A tyrosine on a helical face of the target, flanked by a patch of other hydrophobic side chains, was the landmark of this site. The target was a pentatricopeptide repeat-containing protein from Pentapetalae, possibly a single domain of it, and the binder was a 72-residue minibinder. Nothing was measured in a lab: every structure and outcome here was computed.

Target sequence: MISIFAKNKMYDRAHEMLHLIHESGLQPDLITYNSLMDMYARGGECWKAEEILKGLQKAGGKTDLVSYNTVIKGFCRKGLMQEAIRILSEMTTRGIRPCIVTYNTFVTGYAGQGMFTEVDDVISYMMQHNCRPNELTYKIVVDGYCKVKKYREALEFLSKIKEMDKSFDDQSVQRLIFLVRDHM

Starting binder: MRRFRSARELLRYLRRLLRRARRSRRAARRAARRAGRALRAFERSGGLENASFSDIFAIYSLVEILRLRARR

Predicted structure:
């Protein structure tokens, strides 16, 4: 976790850099904007990361999957799940398809808050939209249950994976069961 | 002022606004404003706190679509 002092210094440098770029008449490229968005999102300044995203869009610049995932991750880390979903809707309405990283970010946010009904809703949604969960997706859920010491519920979830996801590897299920039992 | 008891009720209203928005550019601007007001009222009442991921996503998507249509 970045300290409050390091965050403030990081923000000051970001503002100074943008100012110097604009004074020189240069336009930052997408990589620079994505780096600034990431800096703010990791520092807990989700709304500033969104401001950068909106500013890039207003200037006619391209935003991409990384841009949206960065902002979504920031909101999910703060537990601001409704805002994260709002950004997801803007992403999809603009023609950018969510990917496995996008959905795993939502799963992480909900699981970290113990909101497992919503985790199930995200998993169902991603499967319906041609994005199959992977071992990391299910590990995130299991880790969430284990964090709140709901080991039986984690094992129940794992027992149902083959019904939900017929193609998911049996050895992967066994690795996840082992992880739960190792915490017990 | 309109009160929505559930995400399902708000979604039905937003879908009606989308149909009205097809009539003209002026109708699209009115629909977008009404959608924004409805969403803000629903947020203030805590309605999104009880809504599923899928319903929240649909609500925000419909509002965004209406806003984009209003810009044409």
């Amino acid at each position: 976790m970045i300290s409050i002092f390091a965050k403030n210094k990081m923000y000051d440098r970001a503002h100074e850099m943008l100012h110097l770029i604009h004074e020189s008449g240069l336009q930052p490229d997408l990589i620079t904007y994505n780096s600034l968005m990431d800096m703010y999102a990791r520092g807990g300044e989700c709304w500033k990361a969104e401001e950068i995203l909106k500013g890039l869009q207003k200037a006619g610049g391209k935003t991409d999957l990384v841009s949206y995932n960065t902002v979504i991750k920031g909101f999910c880390r703060k537990g601001l799940m409704q805002e994260a979903i709002r950004i997801l809707s803007e992403m999809t309405t603009r023609g950018i398809r969510p990917c496995i990283v996008t959905y795993n970010t939502f799963v992480t946010g909900y699981a970290g808050q113990g909101m497992f009904t919503e985790v199930d809703d995200v998993i169902s949604y991603m499967m319906q939209h041609n994005c199959r969960p992977n071992e990391l997706t299910y590990k995130i859920v299991v880790d969430g249950y284990c964090k709140v010491k709901k080991y039986r519920e984690a094992l129940e979830f794992l027992s149902k994976i083959k019904e939900m996801d017929k193609s998911f590897d049996d050895q992967s299920v066994q690795r996840l069961i082992f992880l739960v039992r190792d915490h017990m | 002022m309109r009160r929505f008891r559930s995400a399902r009720e708000l979604l039905r209203y937003l879908r009606r606004l989308l149909r009205r928005a097809r009539r003209s550019r002026r109708a699209a601007r009115r629909a977008a404003r009404r959608a924004g007001r409805a969403l803000r009222a629903f947020e203030r009442s805590g309605g999104l706190e009880n809504a599923s991921f899928s319903d929240i996503f649909a609500i925000y998507s419909l509002v965004e679509i209406l806003r984009l249509r209003a810009r044409r």

The binder met the target mainly through its third helix. Its Phe53 and Phe57 both lay against that tyrosine, the target's Tyr125, while the far end of the helix reached the target's Glu90, Thr93 and Arg94. Replacements always refer to the binder, and each round was built on the running best and compared with it.

## Round 1: L48V+F53K

With L48V+F53K, predicted affinity was far lower. The binder's Phe53 had sat among the target's Ile85, Leu88, Phe106, Tyr110, Val122 and Tyr125, and loop residue Leu48 had rested on Gln82. The variant bound in a different pose, with Lys53 on the target's Met10 and Val48 on Ile4. Burying a charge in a hydrophobic patch is costly, which could explain the move, although neither replacement was tested alone.

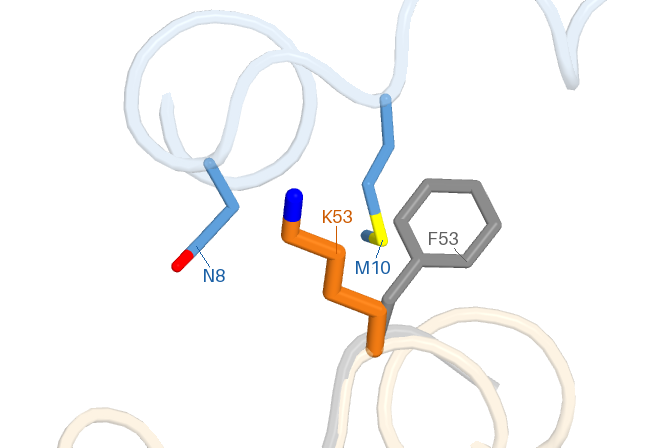
F53K near the target's Asn8 and Met10, with the old binder laid onto the new pose, the old side chain gray, the new one orange and target residues blue. Throughout, dashed lines are the polar contacts of just the one model drawn; the text follows the consensus of the predictions, so the two can differ.

## Round 2: L48F+I56Q

L48F+I56Q left predicted affinity about where it was, so the starting design stayed the running best. Phe48 rested on the target's Gln82 as leucine had, and Gln56 took over isoleucine's contact with Ile85. The binder's Tyr60 gained a hydrogen bond to Gln82, while its Ser54 lost one to Asp121.

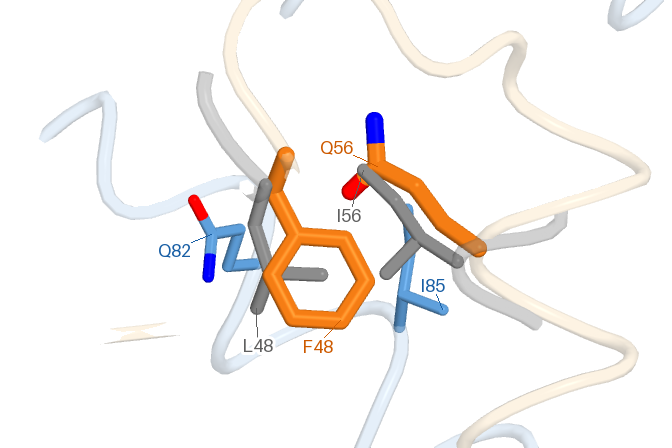
I56Q and L48F with the target's Gln82 and Ile85.

## Round 3: F53W+F57H

The F53W+F57H variant was expected to be a much weaker binder. Trp53 stayed in the hydrophobic patch but lost the target's Phe106 and Asp121, and the binder's Ser54 no longer hydrogen-bonded to Asp121. His57 gave up phenylalanine's contacts with Ile85 and Thr92 but formed hydrogen bonds to Ser89 and Tyr125. The larger indole may have fitted poorly, though this round could not separate the two replacements.

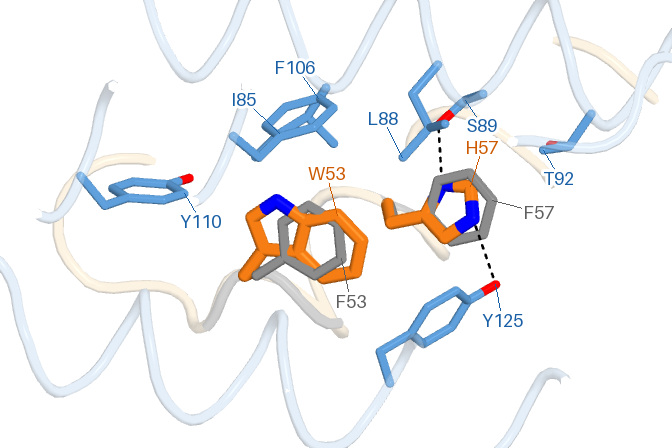
F53W and F57H with the target's Ile85, Leu88, Ser89, Thr92, Phe106, Tyr110 and Tyr125.

## Round 4: L68R

L68R made no real difference to predicted affinity and was not kept. Arginine lay against the target's Thr93 just as leucine had, while bringing a positive charge close to Arg94. At the edge of the interface, water may have screened that repulsion.

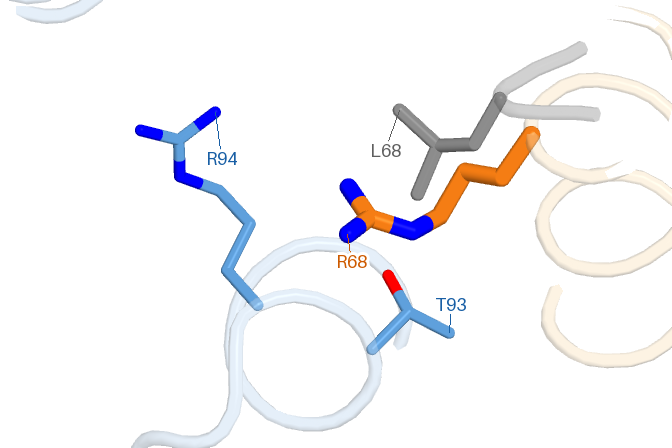
L68R beside the target's Thr93 and Arg94.

## Round 5: S52N

Predicted affinity held steady with S52N, and the running best stood. Serine and asparagine at this loop position both only grazed the target's Asp121. The binder's Phe53 and Ser54 lost their backbone hydrogen bonds to that aspartate, and Phe53 stopped packing against it, which suggested these contacts were dispensable.

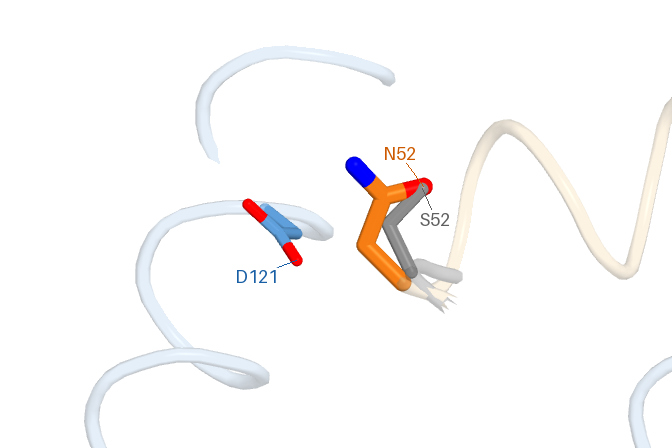
S52N beside the target's Asp121.

## Round 6: F53M

F53M gave a far lower predicted affinity. The variant could not be placed reliably on the target, so there were no new contacts to read. Methionine is hydrophobic, but it is flexible and lacks the flat ring that had lain among the target's Phe106, Tyr110 and Tyr125. This single replacement suggested that the patch needed the right shape as well as a nonpolar group.

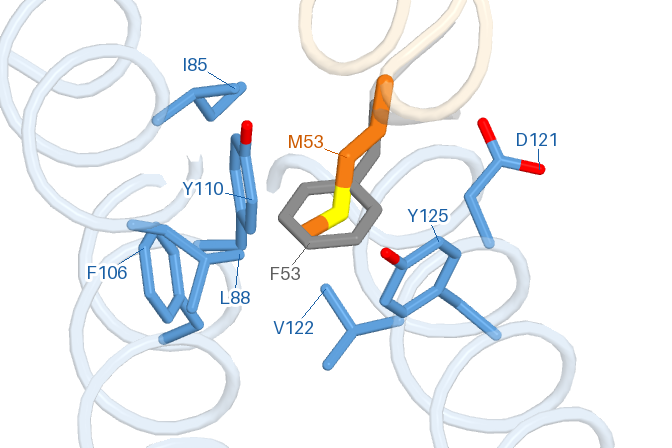
F53M with the target's Ile85, Leu88, Phe106, Tyr110, Asp121, Val122 and Tyr125.

## Round 7: E49F+F57T

A much weaker binder was expected from E49F+F57T, and its position on the target was uncertain. The binder's Glu49 had only brushed Gln82, whereas Phe57 had covered the target's Ile85, Leu88, Ser89, Thr92 and Tyr125. Threonine is short and less favorable in a helix, making it the likelier cause, but an effect of Phe49 could not be excluded.

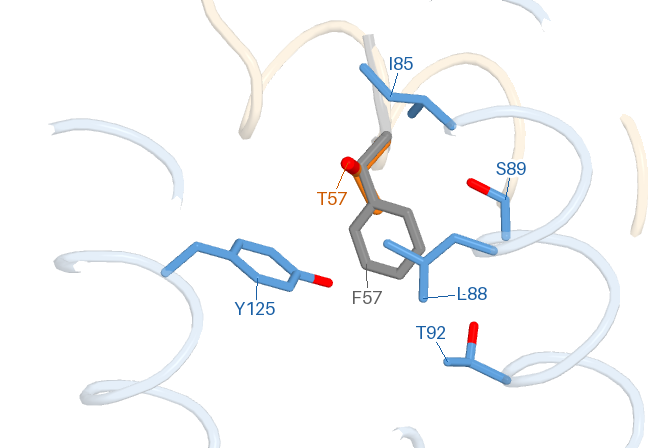
F57T with the target's Ile85, Leu88, Ser89, Thr92 and Tyr125.

## Round 8: Y60I+R71Y

Y60I+R71Y lowered predicted affinity sharply, and no dependable binding pose emerged. The binder's Tyr60 had lain across the target's Ile85 and Arg86, and its Arg71 had been near the like-charged Arg94. Removing that repulsion might have helped, so the loss of the ring at position 60 was a plausible explanation, though not an isolated one.

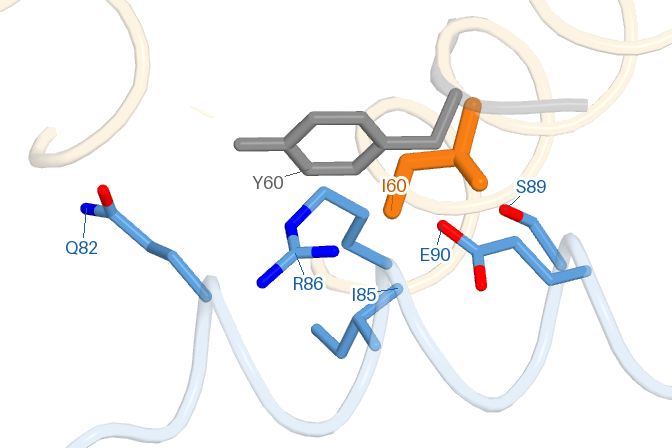
Y60I with the target's Gln82, Ile85, Arg86, Ser89 and Glu90, the variant laid onto the earlier design's pose.

## Round 9: E49R+F53M

For E49R+F53M, predicted affinity was far below the running best. Again the variant had no trustworthy placement on the target. F53M had done the same by itself, so the round showed only that reversing the charge at position 49, near the target's Gln82, did not make up for the missing ring.

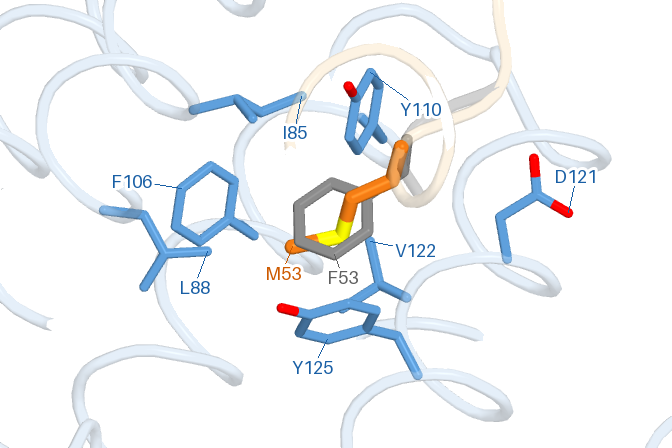
F53M amid the target's Ile85, Leu88, Phe106, Tyr110, Asp121, Val122 and Tyr125.

## Round 10: E64W

E64W was expected to make a weaker binder. Tryptophan kept glutamate's contacts with the target's Glu90 and Thr93 and removed the like-charge pairing with Glu90. However, the binder's Tyr60, one helical turn away, lost touch with Ile85. The bulky ring may have shifted the helix, or an acid may simply have suited a spot near the target's Arg94.

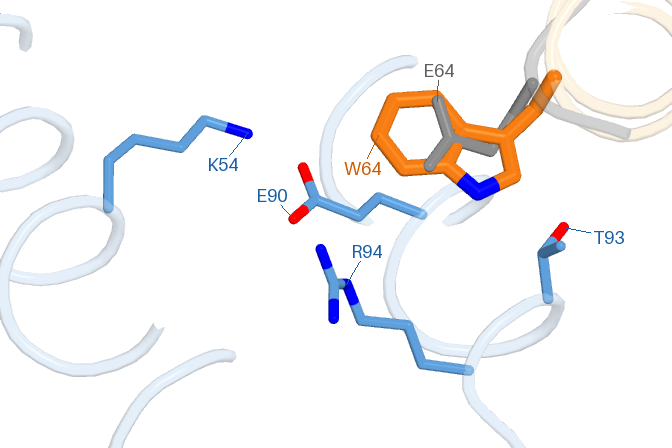
E64W with the target's Lys54, Glu90, Thr93 and Arg94.

## Round 11: I56F

Predicted affinity came out far lower with I56F. Phe56 kept the contact with the target's Ile85 and added Gln82, and the binder's Ser52 gained a hydrogen bond to Asp121, so the contacts did not explain the result. Since glutamine had been tolerated here in round 2, the rigid ring may have been too bulky.

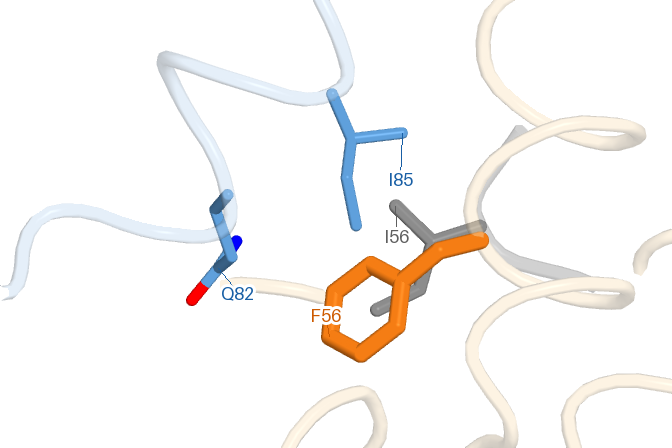
I56F beside the target's Gln82 and Ile85.

## Round 12: F57L

With F57L, predicted affinity was higher, and this variant became the running best. Leucine kept the contacts with the target's Ile85, Leu88, Ser89 and Tyr125 and let go of Thr92. No new contact accounted for the gain. One possibility was that a smaller side chain, well suited to a helix, let the two surfaces settle together more comfortably.

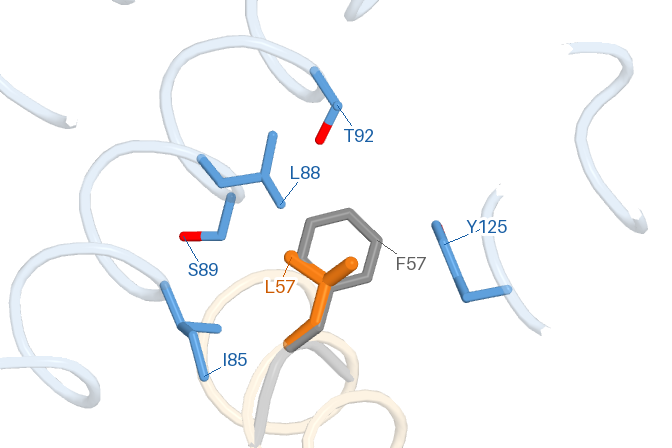
F57L with the target's Ile85, Leu88, Ser89, Thr92 and Tyr125.

## Round 13: Y60F+I65T

Y60F+I65T was expected to give a stronger binder, and both replacements joined F57L in the running best. Phe60 lay on the target's Ile85 and Arg86 as tyrosine had, so the hydroxyl appeared unnecessary. Thr65, like isoleucine before it, only skimmed Thr93, and the binder's Glu64 picked up a contact with Glu90. These small shifts did not reveal which replacement was responsible.

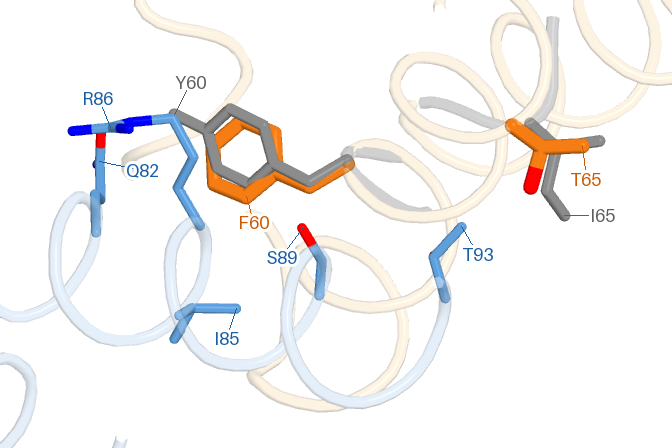
Y60F and I65T with the target's Gln82, Ile85, Arg86, Ser89 and Thr93.

## Round 14: L57H

L57H brought no appreciable change in predicted affinity, so leucine stayed. Histidine lost the target's Ile85, reached Thr92 and hydrogen-bonded to Ser89 and Tyr125. The new bonds may have roughly repaid the cost of burying a polar ring. This tolerance pointed to Trp53 as the problem in round 3, although the surrounding sequence had changed since then.

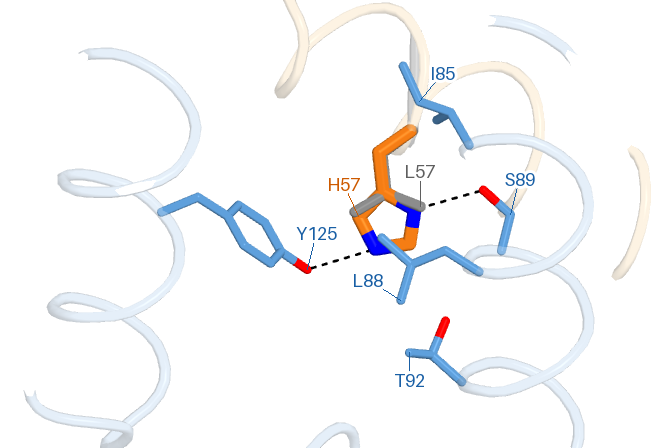
L57H with the target's Ile85, Leu88, Ser89, Thr92 and Tyr125.

## Round 15: L48F+L57H

The L48F+L57H variant was expected to bind about as well as the running best and was not kept. His57 repeated its contacts from round 14, and Phe48 took leucine's place on the target's Gln82. The binder's Phe60 also reached Gln82, while its Glu43 hydrogen-bonded to Gln82 but came near the like-charged Glu83. As in round 2, a larger side chain at position 48 offered no evident benefit.

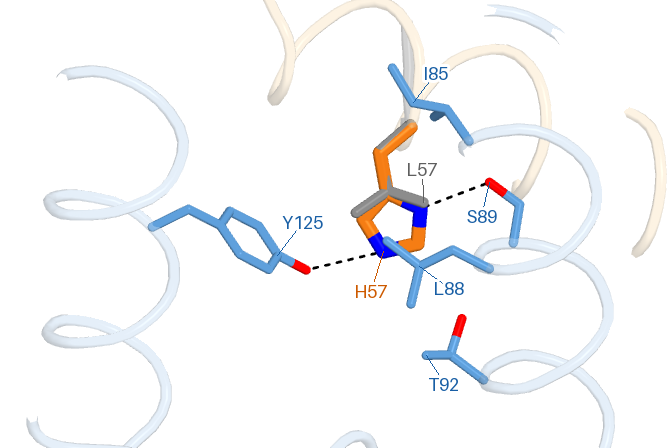
L57H amid the target's Ile85, Leu88, Ser89, Thr92 and Tyr125.

## The final design and what the target wanted

The best design overall came from round 13 and carried F57L+Y60F+I65T. Its predicted affinity was higher than the starting design's, and its interface was modelled with confidence.

Final binder: MRRFRSARELLRYLRRLLRRARRSRRAARRAARRAGRALRAFERSGGLENASFSDILAIFSLVETLRLRARR

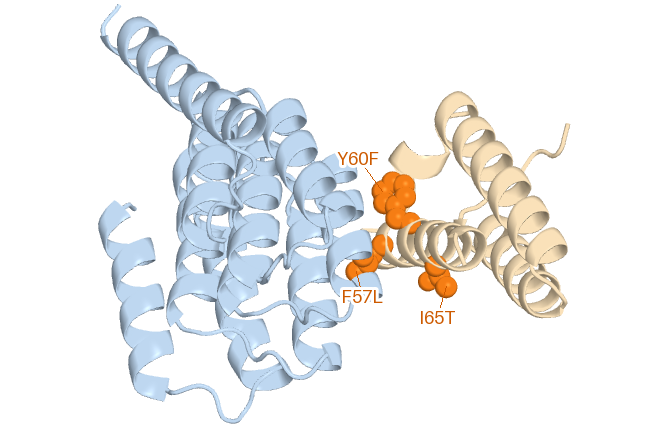
The whole final complex, with the target pale blue, the binder pale orange and side chains that differ from the start as orange spheres.

The predictions favored an interface carried by binder positions 53, 57 and 60, along one face of the third helix. Position 53 needed phenylalanine in the patch formed by the target's Ile85, Leu88, Phe106, Tyr110, Val122 and Tyr125. Methionine alone lowered predicted affinity greatly, as did pairs containing lysine or tryptophan. Position 57 favored a medium-sized side chain against Leu88, Ser89 and Tyr125: leucine outdid phenylalanine, histidine matched leucine, and threonine appeared only in a poorly performing pair. Position 60 seemed to want an aromatic ring over Ile85 and Arg86, with the best design carrying phenylalanine there and threonine at 65.

Around this core, the predictions favored isoleucine or glutamine at 56 and glutamate at 64, which in the final model formed a salt bridge with the target's Arg94. Positions 48, 52 and 68 tolerated change, and the final design did without hydrogen bonds to Asp121. The changes to avoid, as modelled, were replacing Phe53 and adding large aromatic rings at 56 or 64.